Scientist: The target is a DUF4258 domain-containing protein, with this sequence: MDIEKIRDKIRKGQYRLTVHAAIRSKERGITTGDMEAAILNGEIIEEYPNDKPFPSYLIYGHTLSGLPLHVVCSLAPISDIITLYLPDEKKWIDYKVRRKE

The starting binder is a nanobody, numbered sequentially rather than by an antibody scheme: EVQLVESGGGLVQPGGSLRLSCAASGFTDEDYSYSWVRQAPGKGLEWIGRIFYEGVAFYNPSLESLVTISRDNSKNTLYLQMNSLRAEDTATYYCARGDDPGGSGGNPEGFDVWGQGTTVTVSS

Where does it sit?

Colleague: Across a helical stretch of the target carrying H20, R24 and R28, strands carrying Y48, I82 and Y85, and loops carrying D51 and R98. All the structures and binding effects here come from computation, and none is an experimental measurement.

Scientist: The binder's F52, in CDR2, rests against target H20 and I82. What does F52H do?

Colleague: It is predicted to impair binding, and the variant has no reliable pose. Histidine may be too polar to replace the phenyl ring there.

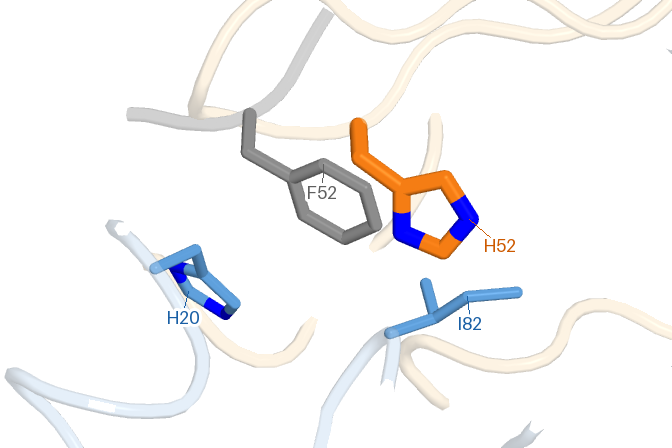
F52H is shown with the old side chain gray, the new one orange, and target H20 and I82 blue. Only one of the repeated predictions is pictured each time, with dashes for its possible hydrogen bonds; the text follows the consensus of the predictions, so the two can differ.

Scientist: D99 in CDR3 forms a salt bridge with target R98. What about D99W?

Colleague: Predicted binding is about the same, so aspartate stays. Tryptophan lies against target W92 and R98, perhaps making up in packing what it loses in charge pairing.

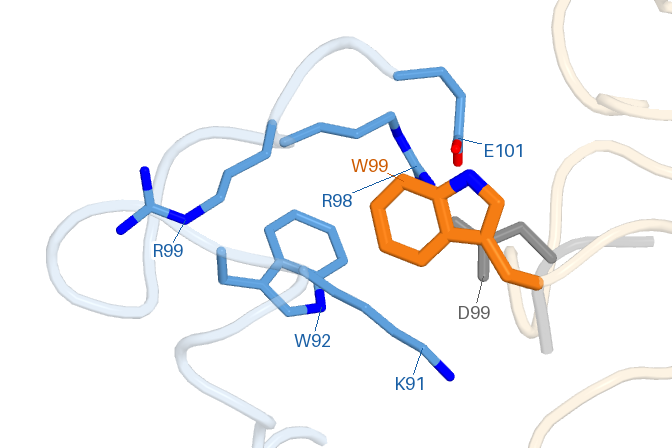
D99W is shown with target K91, W92 and R98.

Scientist: E54 in CDR2 hydrogen-bonds to target H20, contacts I23 and pairs with R24. How does E54S fare?

Colleague: The substitution is predicted to impair binding. Placement becomes uncertain, but serine probably lacks the reach and charge to engage that helix.

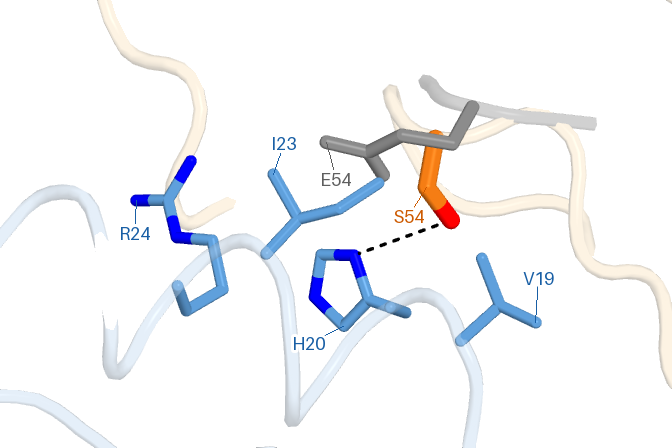
E54S is shown beside target H20, I23 and R24.

Scientist: And E54A, facing the same residues?

Colleague: It too is predicted to impair binding, with no dependable pose. A methyl group can supply neither polar interaction, which may explain it.

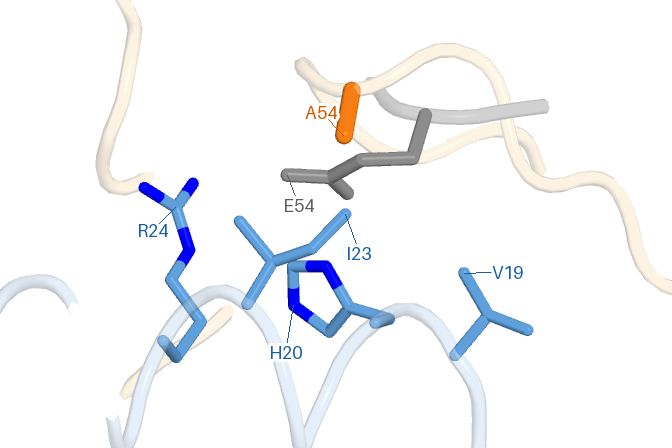
E54A is shown beside target H20, I23 and R24.

Scientist: What about E54Q, which swaps that acid for an amide?

Colleague: Again it is predicted to impair binding, and the pose is unresolved. Glutamine keeps the length, so the three variants together suggest that the negative charge matters.

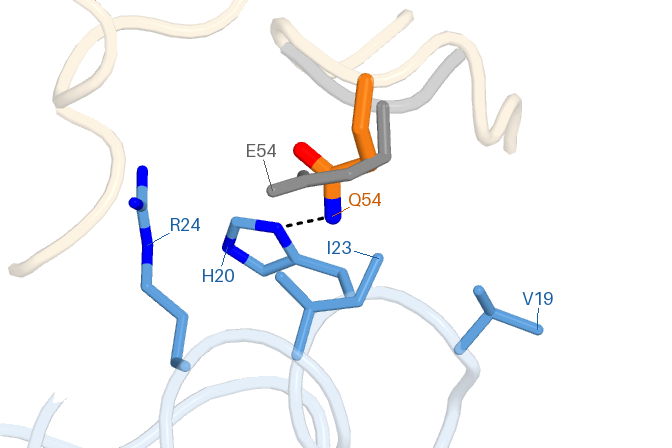
E54Q is shown beside target H20, I23 and R24.

Scientist: G103 in CDR3 grazes target Y48 and R98. What happens with G103E?

Colleague: Glutamate is predicted to impair binding. Without a trustworthy structure, I can only suggest that the loop lacks room for it.

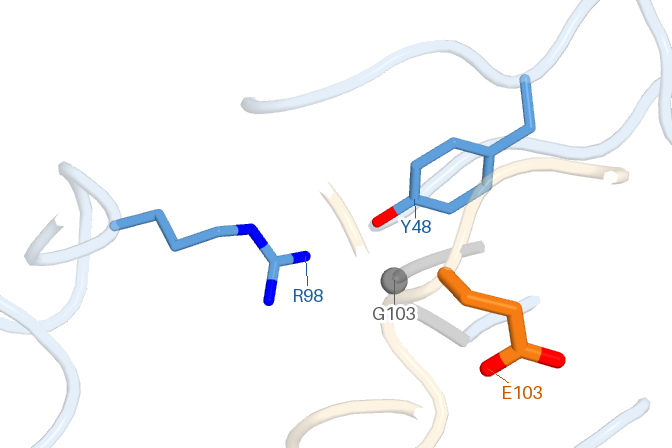
G103E is shown with target Y48 and R98.

Scientist: D31 in CDR1 forms salt bridges with target R24 and R28. And D31T?

Colleague: That is predicted to impair binding. No clear pose emerges, though a neutral threonine presumably suits two arginines less well. The starting design remains the baseline.

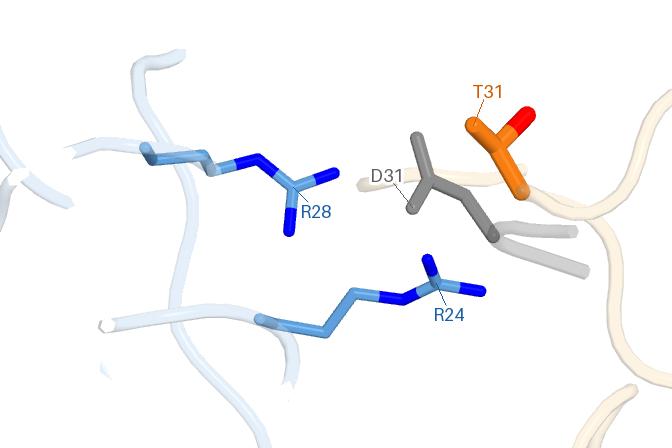
D31T is shown with target R24 and R28.

Scientist: P101 in CDR3 leans on target Y85. What does P101S do?

Colleague: It is predicted to improve binding and becomes the baseline. Serine keeps the Y85 contact and hydrogen-bonds to target R98. The pose shifts, bringing binder V56 and F58 against target H20, and F58 against T18, while binder E30 and R50 lose salt bridges. Both the hydroxyl and a freer backbone may contribute.

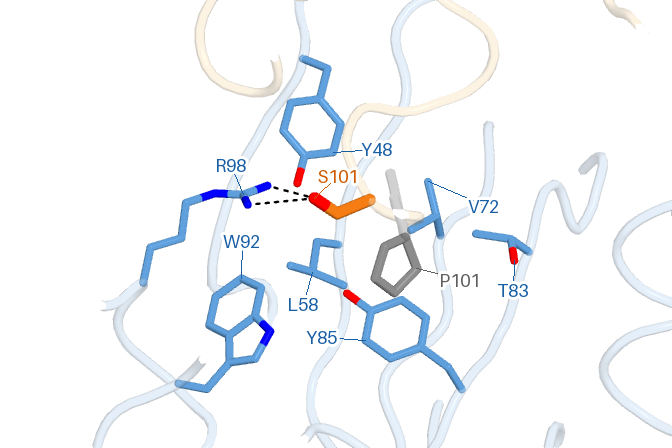
P101S is shown with target residues including Y85, W92 and R98.

Scientist: N107 in CDR3 only brushes target Y48. How about N107F?

Colleague: Phenylalanine is predicted to impair binding. The variant cannot be placed reliably, so contacts offer no explanation.

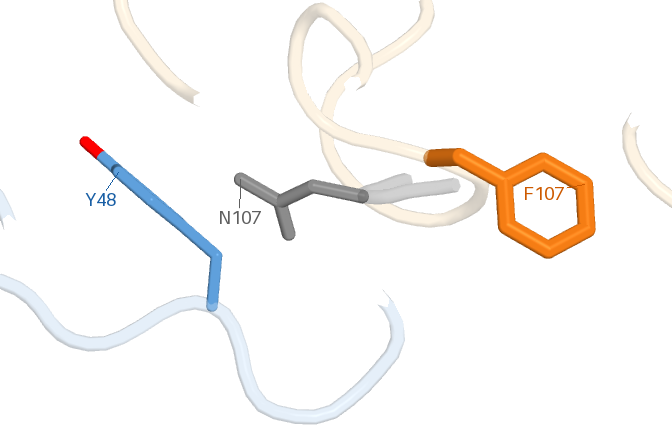
N107F is shown beside target Y48.

Scientist: S104 in CDR3 hydrogen-bonds to target D51 and the K52 backbone, and touches I82. What comes of S104Y?

Colleague: It is predicted to improve binding greatly, and joins P101S in the baseline. Tyrosine keeps a backbone hydrogen bond to target D51, packs among D51, K52, P53, S74, D80 and I82, and hydrogen-bonds to S74 and D80. Its ring probably fills space that serine leaves open, delivering a hydroxyl to polar partners on the strands. Binder N107 also gains contacts with target E46 and R98.

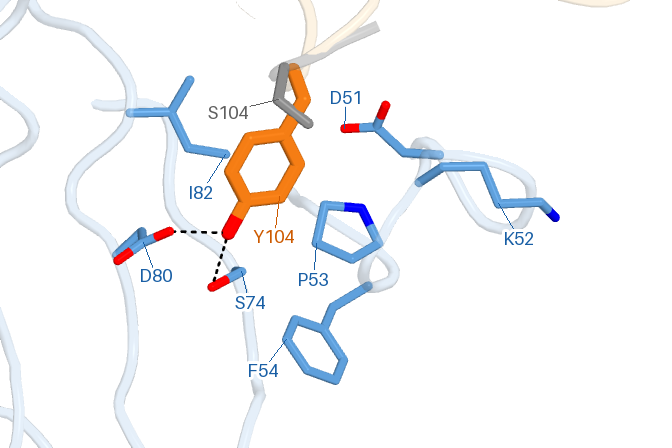
S104Y is shown among target D51, K52, P53, S74, D80 and I82.

Scientist: Binder S101 now touches target Y85 and hydrogen-bonds to R98. What about S101R?

Colleague: It is predicted to impair binding severely. Arginine contacts target Y85, W92 and R98, but puts its positive charge next to that of R98, and binder D100 loses its hold on target T83 and Y85. Repulsion and crowding likely outweigh the added packing.

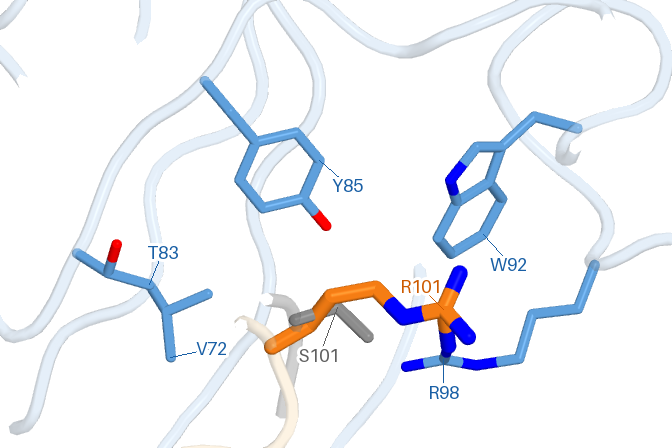
S101R is shown with target Y85, W92 and R98.

Scientist: Binder Y104 spans from the target's D51 loop to S74, D80 and I82. And Y104A?

Colleague: Alanine is predicted to impair binding by a wide margin. Only the backbone hydrogen bond to D51 survives, suggesting that the tyrosine side chain does much of the work.

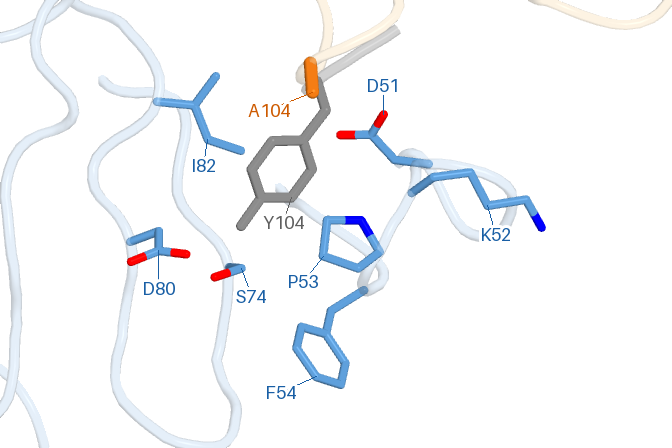
Y104A is shown among target D51, P53, S74, D80 and I82.

Scientist: Y32 in CDR1 makes glancing contact with target K91. How does Y32E fare?

Colleague: It is predicted to impair binding. Glutamate finds no lasting partner, although binder D29 pairs with K91. Binder D100 loses hydrogen bonds to target H20 and T83, so the cost may be indirect.

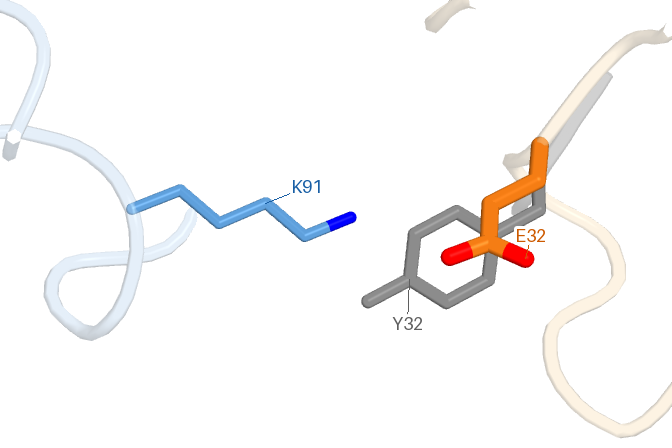
Y32E is shown beside target K91.

Scientist: G102 in CDR3 skims target Y48, V72 and T83. What does G102Y do?

Colleague: This substitution is predicted to impair binding. Tyrosine lies against target Y48 and hydrogen-bonds to R98, but binder N107 loses contact with both, and with target E46. The new side chain seems to displace a useful neighbour.

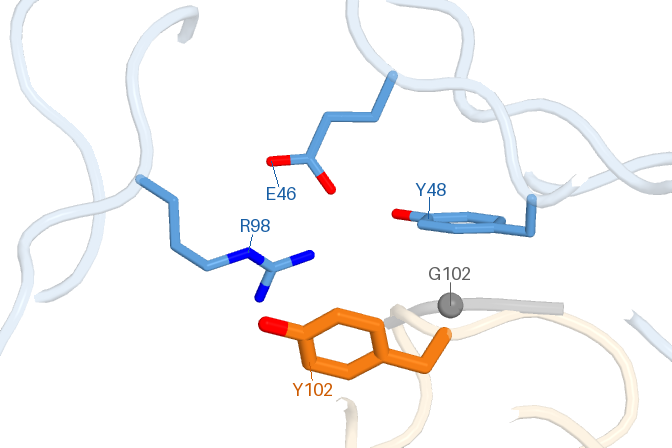
G102Y is shown with target E46, Y48 and R98.

Scientist: E30 in CDR1 makes a backbone hydrogen bond to target R24 and sits near the similarly charged E27. What about E30M?

Colleague: Predicted binding is essentially unchanged, and the baseline keeps glutamate. Methionine retains the backbone bond and removes the like charge, but contacts lost by binder D100 and N107 may offset any relief.

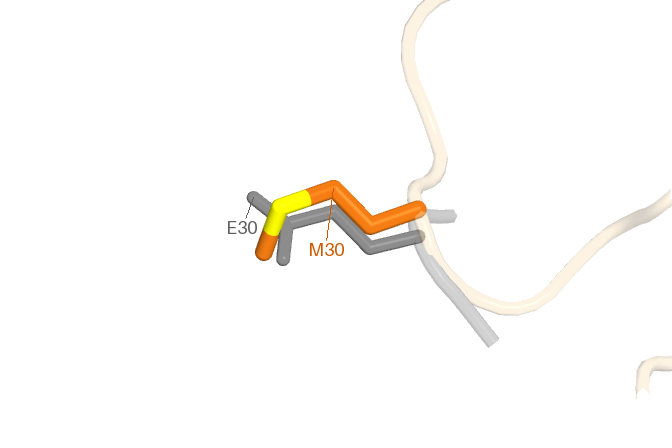
E30M is shown with no target residue close enough to draw.

Scientist: Back at binder G102, with its light contacts to target Y48, V72 and T83, what does G102V do?

Colleague: Valine is predicted to impair binding sharply. It scarcely reaches target Y48 and D51, and binder N107 again loses its partners. It may disturb the loop as tyrosine does, with less in return.

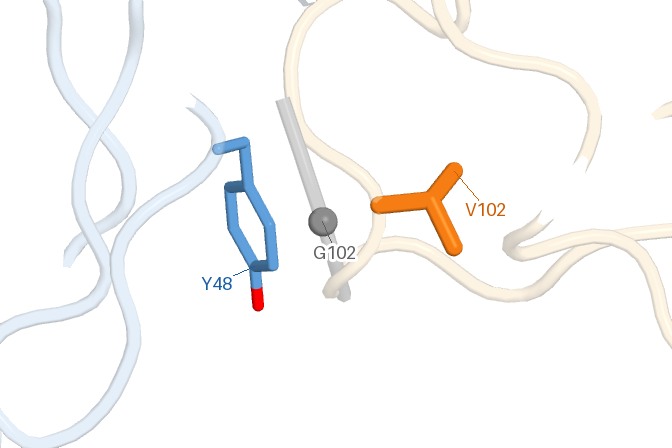
G102V is shown beside target Y48.

Scientist: Binder G103 now lies lightly against target Y48, D51, S56, V72 and I82. And G103K?

Colleague: It is predicted to impair binding greatly, leaving no credible pose. Since either charge fares poorly here, glycine's small size or backbone freedom is probably what counts.

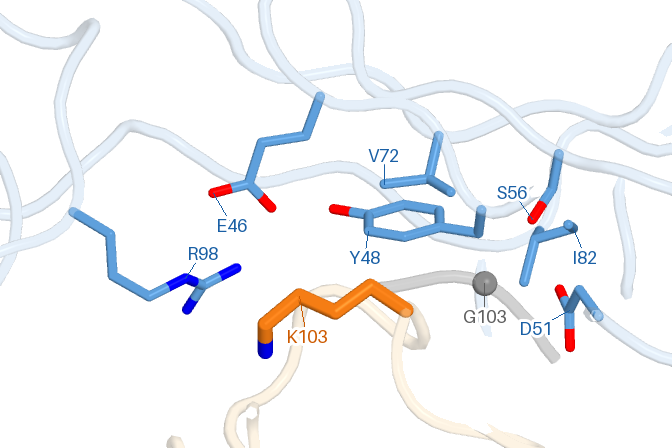
G103K, laid onto the earlier design's pose, is shown with target Y48, D51, S56, V72 and I82.

Scientist: What about Y104G, at the binder tyrosine that contacts the target's D51 loop, S74, D80 and I82?

Colleague: Glycine is predicted to impair binding severely. It holds no consistent contact, not even the backbone bond that alanine keeps, which again points to tyrosine as an anchor.

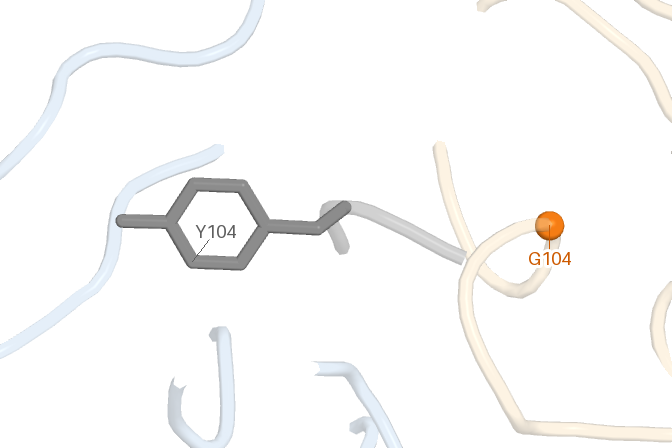
Y104G is shown with the old binder laid onto the new pose and no target residue close enough to draw.

Scientist: Which design comes out best overall?

Colleague: The one carrying P101S and S104Y, which has a confidently modelled interface and is predicted to bind far better than the start: EVQLVESGGGLVQPGGSLRLSCAASGFTDEDYSYSWVRQAPGKGLEWIGRIFYEGVAFYNPSLESLVTISRDNSKNTLYLQMNSLRAEDTATYYCARGDDSGGYGGNPEGFDVWGQGTTVTVSS

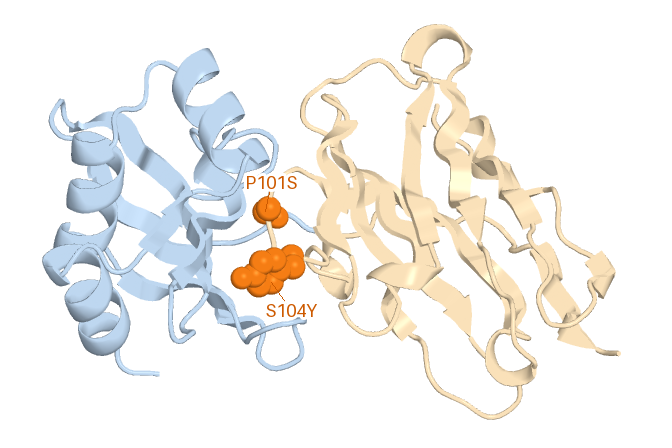
The final complex shows the target pale blue, the binder pale orange, and the side chains changed by P101S and S104Y as orange spheres.

Scientist: So what does this target want from a binder?

Colleague: The predictions favor a CDR3 with tyrosine at 104, packed between the target's D51 loop and strands and hydrogen-bonded to S74 and D80. They favor a small polar serine at 101 beside target Y85 and R98, glycines at 102 and 103, and asparagine at 107 reaching target E46.

Against the target's helix, they favor the binder's aromatic F52 on H20 and acids at 31 and 54. Binder D100 also pairs with target R24, though no variant tests it, while binder positions 30 and 99 tolerate the substitutions tried.

They argue against neutralizing binder D31 or E54, making Y32 acidic, putting a positive charge beside target R98, trimming the anchoring tyrosine, or adding side chains at binder positions 102 and 103.